# Side-chain replacements in a minibinder against a DUF3717 protein

The target was a DUF3717 domain-containing protein from the Burkholderia cepacia complex.

Target sequence: MEYTLTDIENAINFWRNKQDSGEDFKLCKPARALAEPYTLMFMNRRERIRADELTLEQQAAMDGARKPPG

Starting binder sequence: SIRFMFKRLFEKLVEYLKENGIEVTEEIIEALQDPKSTHKEVMDLIKKQGLSDSRVKLMAIVIVEVLQELRKEMAAQ

Modelled complex:
Amino acid sequence: MEYTLTDIENAINFWRNKQDSGEDFKLCKPARALAEPYTLMFMNRRERIRADELTLEQQAAMDGARKPPG
Amino acid sequence: SIRFMFKRLFEKLVEYLKENGIEVTEEIIEALQDPKSTHKEVMDLIKKQGLSDSRVKLMAIVIVEVLQELRKEMAAQ
Repeated sequence: MEYTLTDIENAINFWRNKQDSGEDFKLCKPARALAEPYTLMFMNRRERIRADELTLEQQAAMDGARKPPG
Repeated sequence: SIRFMFKRLFEKLVEYLKENGIEVTEEIIEALQDPKSTHKEVMDLIKKQGLSDSRVKLMAIVIVEVLQELRKEMAAQ
């Protein structure tokens, strides 16, 4: 299973919209967990990351941001 | 090292902002490297340059937070 950079962006924005950190621009906990793989992908010009490269917390943040298709 | 990670990420962010038409002023460069600058202060300076693209805004928000954390770690050594 792989995630694209866009998948990570969408998940970060999902958590930013769902959980207000209380401070301007600060990332809430699940969004901050995803900032790590996002930053690595940015620095290394990666468009895809495997789910098994994510920590359990990062995978949970991706799962929590997922909407079922129907 | 933390210092090399900071420098590399800093350079990538500056390059990215320029590529997306955002002027990286001397004030922004100084704020990104200044341990006294807050995340909000840095973001406000960048937003003044016309931060309308939501993907560019998200990238800046995330990377600035990571840069702030690296500066804190560098200061703790």

All structures and effects of sequence changes were inferred from computational predictions, and none was measured.

Mutant 1. In terms of predicted binding, histidine 39 to asparagine was an improvement over the starting design. In the binder's third helix, histidine had rested against Phe25, a target loop residue. Asparagine kept that contact and added a hydrogen bond to the Phe25 backbone, which probably accounted for the gain. This mutant became the incumbent, the design on which further replacements were made.

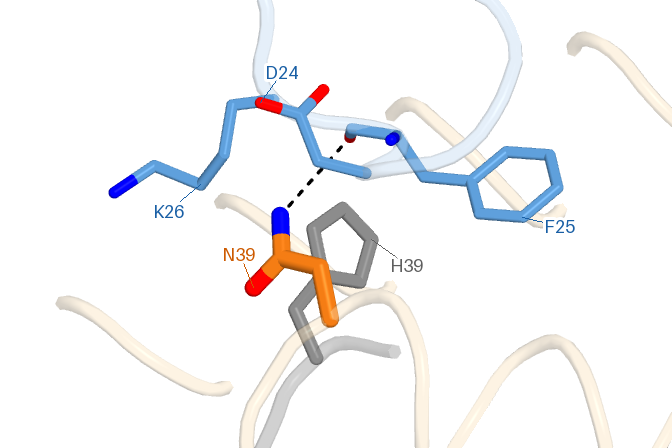
Histidine 39 to asparagine beside target Asp24, Phe25 and Lys26, with the old side chain gray, the new one orange and target residues blue. Throughout, dashed lines are the polar contacts of just the one model drawn; the text counts only contacts that most of the models share.

Mutant 2. The valine 62 to isoleucine mutant was predicted to bind worse and was dropped. Both side chains, in the fourth helix, met target Ile12, Ala35 and Tyr38, so the extra carbon found no new partner and may have crowded a snug site. Binder Lys72 also came near the like-charged target Lys26.

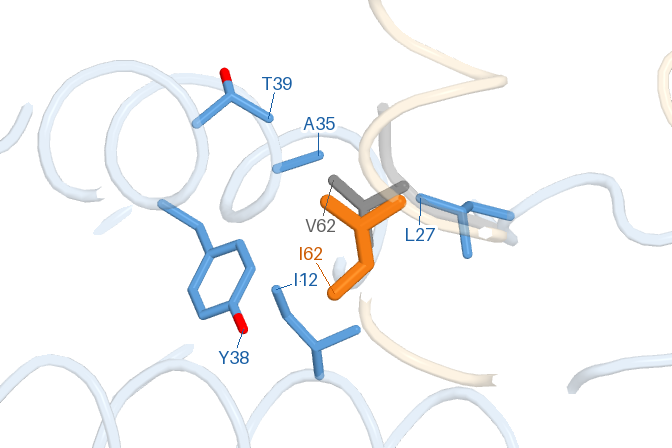
Valine 62 to isoleucine among target Ile12, Leu27, Ala35, Tyr38 and Thr39.

Mutant 3. What glutamate 65 to asparagine did to modelled binding was reduce it. This fourth-helix glutamate had hydrogen-bonded to the backbone of target Leu27 and lain against Leu27 and Arg32. Asparagine kept the Leu27 contacts and bonded to the target's Phe25 backbone too, but lost Arg32. A longer, negative side chain probably suited that positive neighbor better.

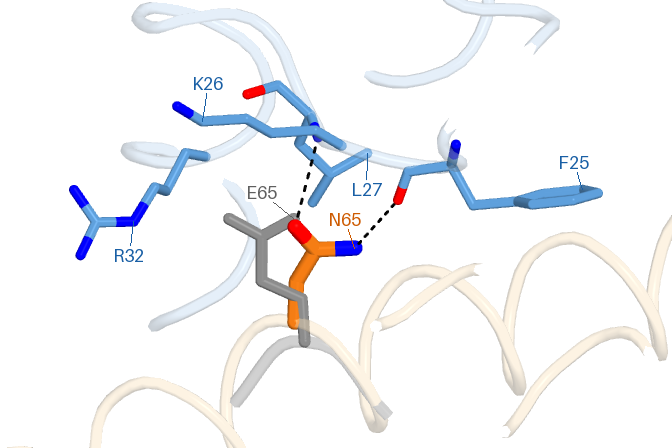
Glutamate 65 to asparagine near target Phe25, Leu27 and Arg32.

Mutant 4. Methionine 43 to lysine rendered the binder far less sticky in the prediction. Methionine had reached from the third helix to target Phe25. The mutant could not be placed reliably on the target, so its contacts were unknown, but a charge may have been costly where a nonpolar chain had covered the ring.

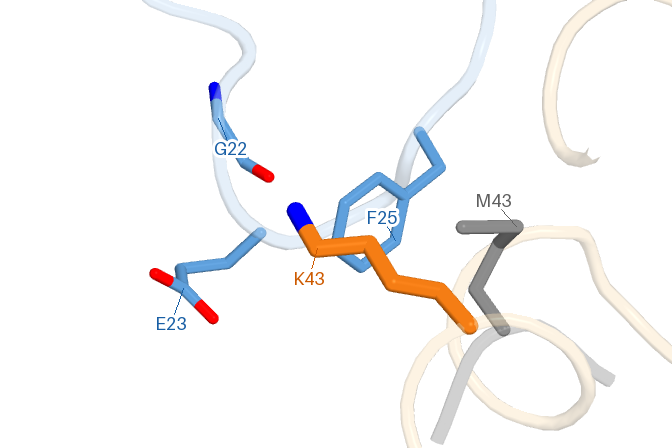
Methionine 43 to lysine, laid onto the earlier design's pose, near target Gly22, Glu23 and Phe25.

Mutant 5. The binder carrying isoleucine 63 to threonine was predicted to underperform the incumbent badly. Isoleucine, in the fourth helix, had sat against target Thr39 and Phe42, whereas threonine only grazed them. The shorter side chain apparently lacked the reach to fill this space.

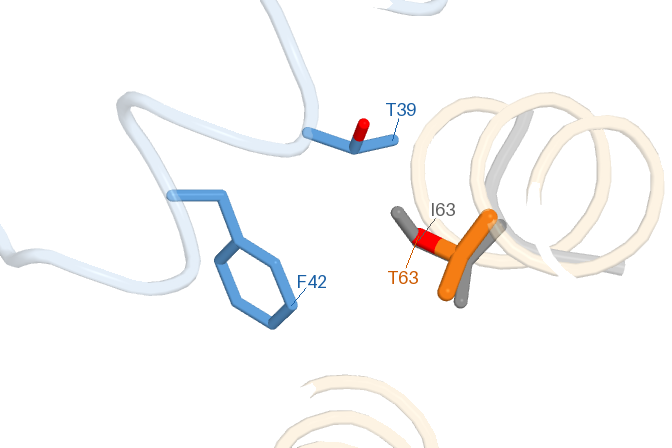
Isoleucine 63 to threonine opposite target Thr39 and Phe42.

Mutant 6. Arginine 8 to phenylalanine with valine 66 to threonine was a large step backward in predicted binding. In the first helix, arginine had brushed target Met43 and Asn44, and phenylalanine settled against Met43. In the fourth, valine had skimmed target Arg32, Ala35 and Thr39, and threonine hydrogen-bonded to Thr39. These apparent gains did not explain the loss, and neither replacement could be singled out.

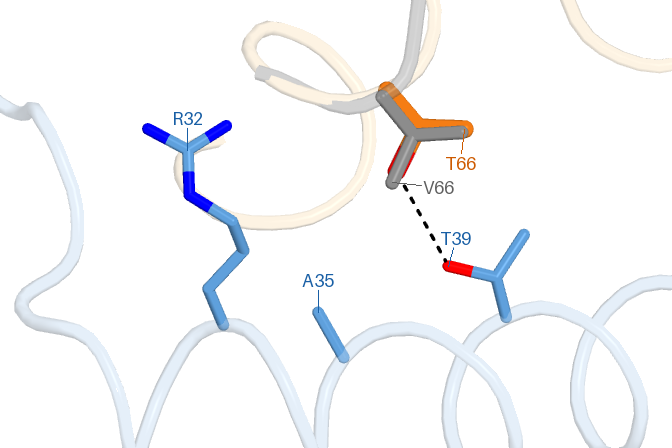
Valine 66 to threonine near target Arg32, Ala35 and Thr39.

Mutant 7. The mutant with lysine 47 to valine and valine 66 to glutamate was expected to bind much worse and was discarded. Valine 47, in the third helix, gave up lysine's contact with target Phe25. Glutamate 66 made only glancing contacts, including with the like-charged target Glu36, and binder Glu65 lost its backbone hydrogen bond to target Leu27. Short reach, charge repulsion or both could have been responsible.

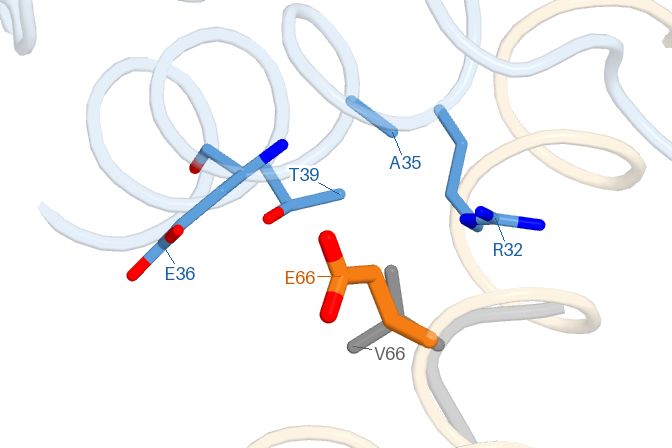
Valine 66 to glutamate near target Arg32, Ala35, Glu36 and Thr39.

Mutant 8. The computed effect of leucine 58 to tyrosine was to weaken binding sharply. From the fourth helix, leucine had fitted against Glu9, Ile12, Asn13 and Arg16 along a target helix. No dependable arrangement emerged for the mutant complex, plausibly because the rigid ring was too large for that site.

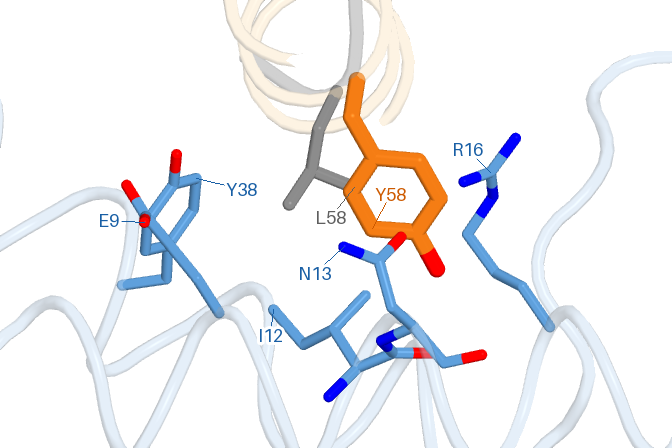
Leucine 58 to tyrosine, laid onto the earlier design's pose, among target Glu9, Ile12, Asn13, Arg16 and Tyr38.

Mutant 9. Lysine 12 to isoleucine left the modelled binder less sticky. This first-helix lysine had lain on target Phe42, near the positive Arg45. Isoleucine removed the charge pairing and touched Phe42 and Met43, but binder Leu9 lost target Thr39 and Phe42, and binder Ile63 lost Thr39. Branching close to the backbone may have disturbed these neighbors.

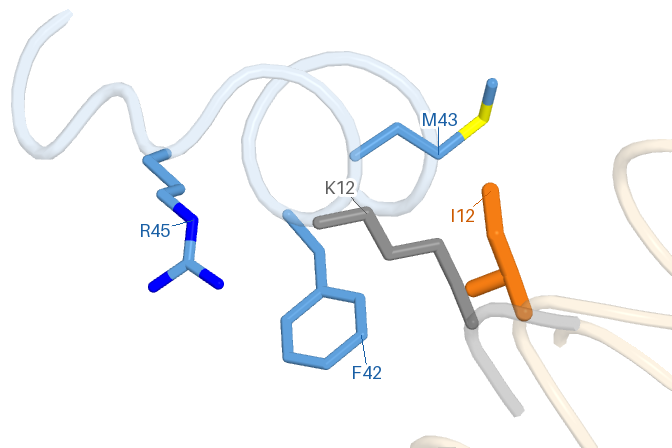
Lysine 12 to isoleucine beside target Phe42, Met43 and Arg45.

Mutant 10. Carrying leucine 9 to phenylalanine and lysine 12 to tyrosine, the binder fell short of the incumbent in predicted binding. Leucine, in the first helix, had covered target Thr39, Phe42 and Met43, and phenylalanine traded Phe42 for Leu40. Tyrosine 12 touched only target Met43, while binder Tyr16 and Ile63 also lost Phe42. Together, the new rings seemed to dismantle the packing around that target residue.

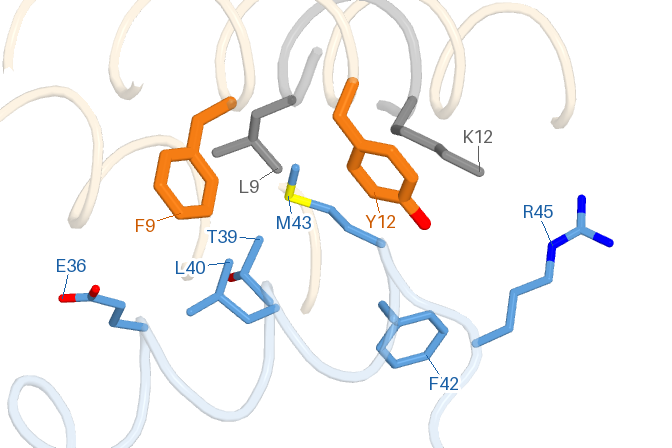
Leucine 9 to phenylalanine and lysine 12 to tyrosine near target Thr39, Leu40, Phe42 and Met43.

Mutant 11. Leucine 9 to tyrosine with lysine 57 to glutamine was neither a gain nor a loss in predicted binding, and the incumbent stayed. Tyrosine gave up target Phe42 but kept Thr39 and Met43 and hydrogen-bonded to Thr39, perhaps an even exchange. Position 57, in the fourth helix, scarcely reached target Phe25 with either side chain.

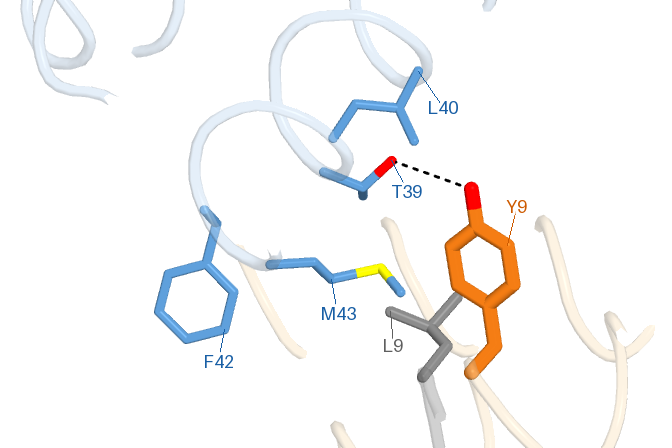
Leucine 9 to tyrosine near target Thr39, Leu40, Phe42 and Met43.

Mutant 12. The tyrosine 16 to alanine mutant was computed to bind far worse and was rejected. Alanine still touched target Phe42 from the first helix, as tyrosine had, but binder Leu9 and Lys12 both lost that residue. The large ring had probably supported the surrounding packing in a way a methyl group could not.

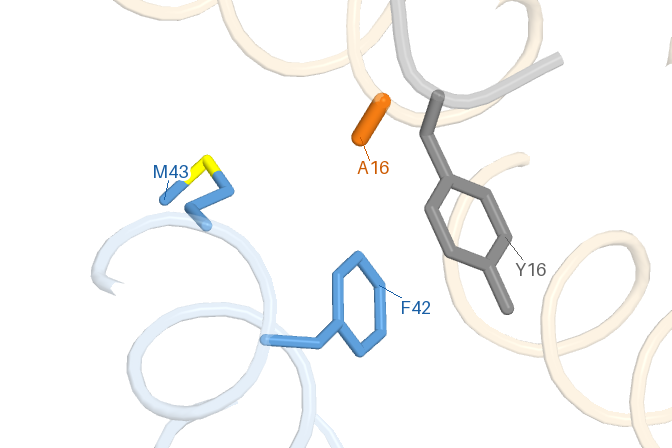
Tyrosine 16 to alanine near target Phe42 and Met43, with the old binder laid onto the new pose.

Mutant 13. What tyrosine 16 to isoleucine and methionine 43 to isoleucine jointly did to predicted binding was lower it. Each kept its target partner, Phe42 and Phe25 respectively, and binder Glu15 gained a salt bridge with target Arg45. However, binder Leu9 lost target Phe42 and binder Ile63 lost Thr39. Nonpolar character alone apparently did not reproduce the original fit, although the blame could not be divided.

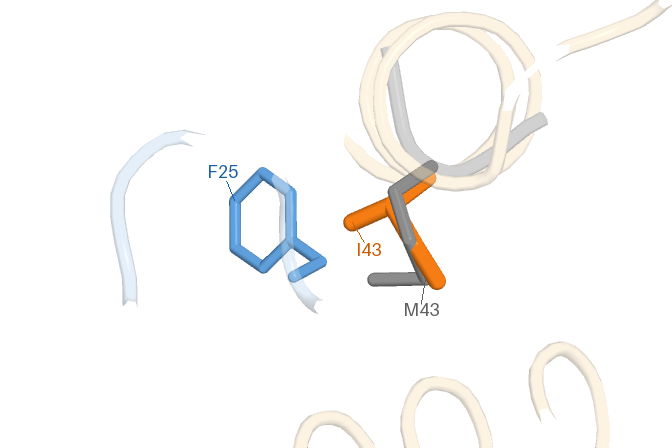
Methionine 43 to isoleucine against target Phe25.

Mutant 14. Isoleucine 61 to leucine made the binder much less sticky in the model. Leucine kept this fourth-helix position's contact with target Phe25 and added Leu27, while binder Leu9 and Ile63 lost target Thr39. The altered branching may have shifted the binder, but the contacts did not explain so large a loss.

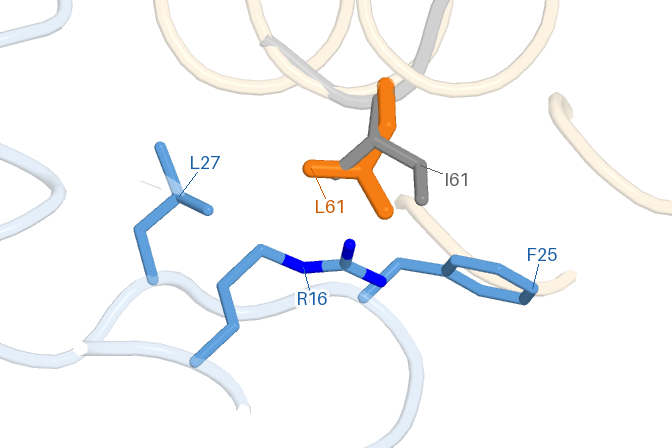
Isoleucine 61 to leucine near target Arg16, Phe25 and Leu27.

Mutant 15. The binder carrying lysine 47 to leucine and isoleucine 63 to glutamine was predicted to outperform the incumbent, and it took over with both replacements. Leucine preserved the contact with target Phe25 using an uncharged side chain. Glutamine, longer than the earlier threonine, stayed against target Thr39 and Phe42 and hydrogen-bonded to Thr39. Binder Leu58 also gained target Tyr38, and binder Val62 gained Leu27. Either replacement could have driven the improvement.

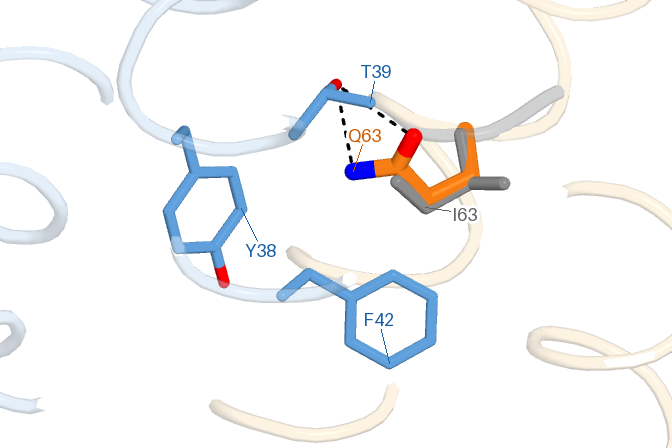
Isoleucine 63 to glutamine beside target Tyr38, Thr39 and Phe42.

Mutant 16. In terms of expected binding, lysine 12 to leucine was level with the new incumbent and was not kept. Leucine matched lysine's contacts with target Phe42 and Met43 without placing a charge near Arg45, and binder Glu65 gained a salt bridge with target Arg32. The apparent repulsion from Arg45 had therefore probably cost little.

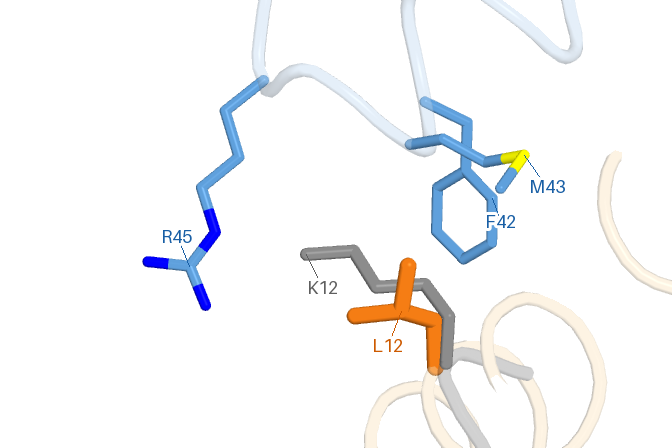
Lysine 12 to leucine beside target Phe42, Met43 and Arg45.

Mutant 17. The mutant with leucine 9 to phenylalanine and methionine 59 to isoleucine was predicted to bind far worse and was set aside. Phenylalanine again kept target Thr39 and Met43 but missed Phe42. Isoleucine 59, in the fourth helix, retained methionine's contacts with target Tyr38 and Phe42, while binder Val62 lost target Leu27. Either new shape might have fitted poorly around Phe42.

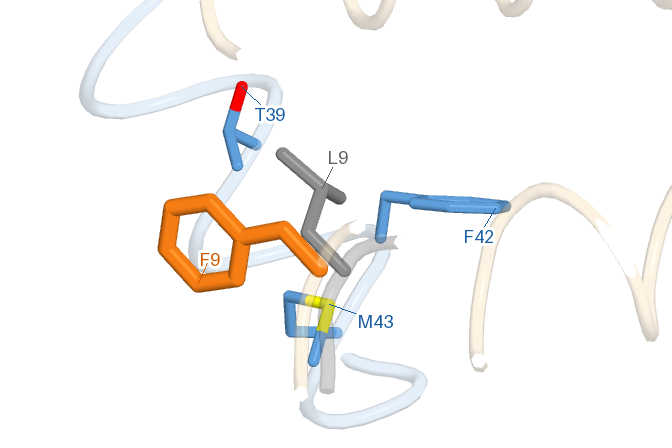
Leucine 9 to phenylalanine near target Thr39, Phe42 and Met43.

Mutant 18. The modelled effect of arginine 8 to histidine with leucine 58 to tyrosine was a steep fall in binding. Histidine touched target Met43 as arginine had. Tyrosine kept target Arg16 but lost Glu9, Asn13 and Tyr38, and binder Glu65 lost its hydrogen bond to target Leu27. Since tyrosine 58 had been very damaging alone, it was the likelier cause.

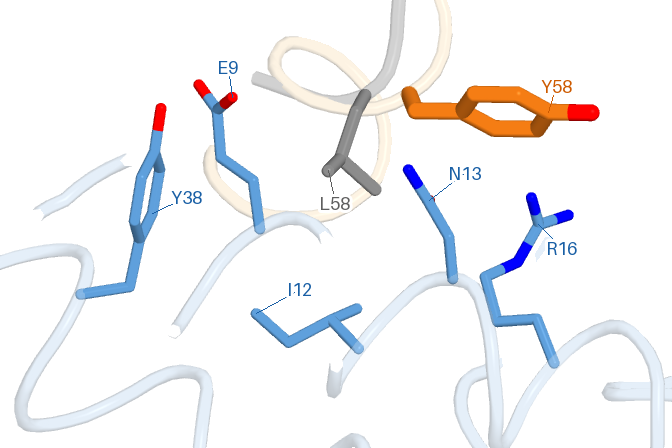
Leucine 58 to tyrosine among target Glu9, Ile12, Asn13, Arg16 and Tyr38.

Mutant 19. Lysine 57 to proline with isoleucine 61 to leucine rendered the binder far less sticky in the prediction. Proline lost lysine's faint contact with target Phe25 and, lacking a backbone amide hydrogen, may have strained the helix. Leucine added target Arg16 and Leu27 to Phe25, but binder Leu47 lost Phe25 and binder Leu58 lost Tyr38. Leucine 61 had already been costly alone, so proline's share was unclear.

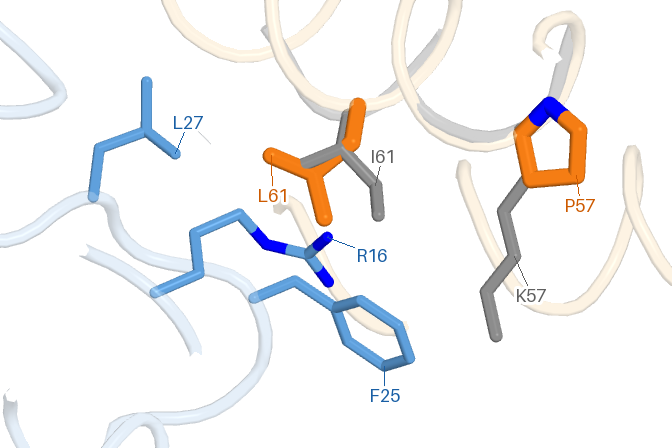
Isoleucine 61 to leucine and lysine 57 to proline near target Arg16, Phe25 and Leu27.

The best design overall was mutant 15, which combined histidine 39 to asparagine, lysine 47 to leucine and isoleucine 63 to glutamine. It had a confidently modelled interface and was predicted to bind far better than the starting design.

Final binder sequence: SIRFMFKRLFEKLVEYLKENGIEVTEEIIEALQDPKSTNKEVMDLILKQGLSDSRVKLMAIVQVEVLQELRKEMAAQ

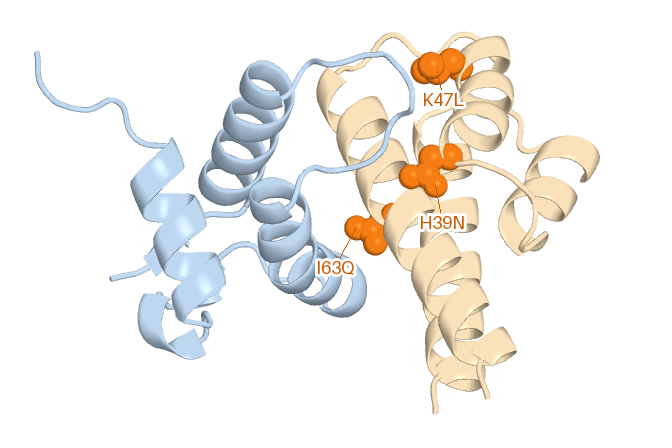
The final complex, with the target pale blue, the binder pale orange and the side chains that differ from the start as orange spheres.

The predictions favored close packing around the target's exposed aromatic residues. At target Phe25, they favored binder Met43, Ile61 and a side chain at 47 long enough to reach the ring, such as leucine, with Asn39 bonding to the loop backbone. Around target Tyr38, Thr39, Phe42 and Met43, they favored binder Leu9, the large Tyr16, the flexible Met59 and a Gln63 that both packed and hydrogen-bonded. Lysine and leucine served about equally at binder position 12.

Between these patches, the models favored compact nonpolar side chains, with binder Leu58 against target Glu9, Asn13 and Arg16, and binder Val62 against target Ile12 and Ala35. They also retained complementary charges, with binder Glu65 and Glu69 beside target Arg32 and binder Arg55 paired with target Glu9.

The predictions disfavored extra bulk at binder positions 58 and 62, lysine at 43, isoleucine at 12, leucine at 61, and shortened side chains at 16, 63 and 65. Polar replacements at 66 also fared badly, though only in paired changes. Across the series, a new contact often failed to improve predicted binding when the neighboring residues lost theirs.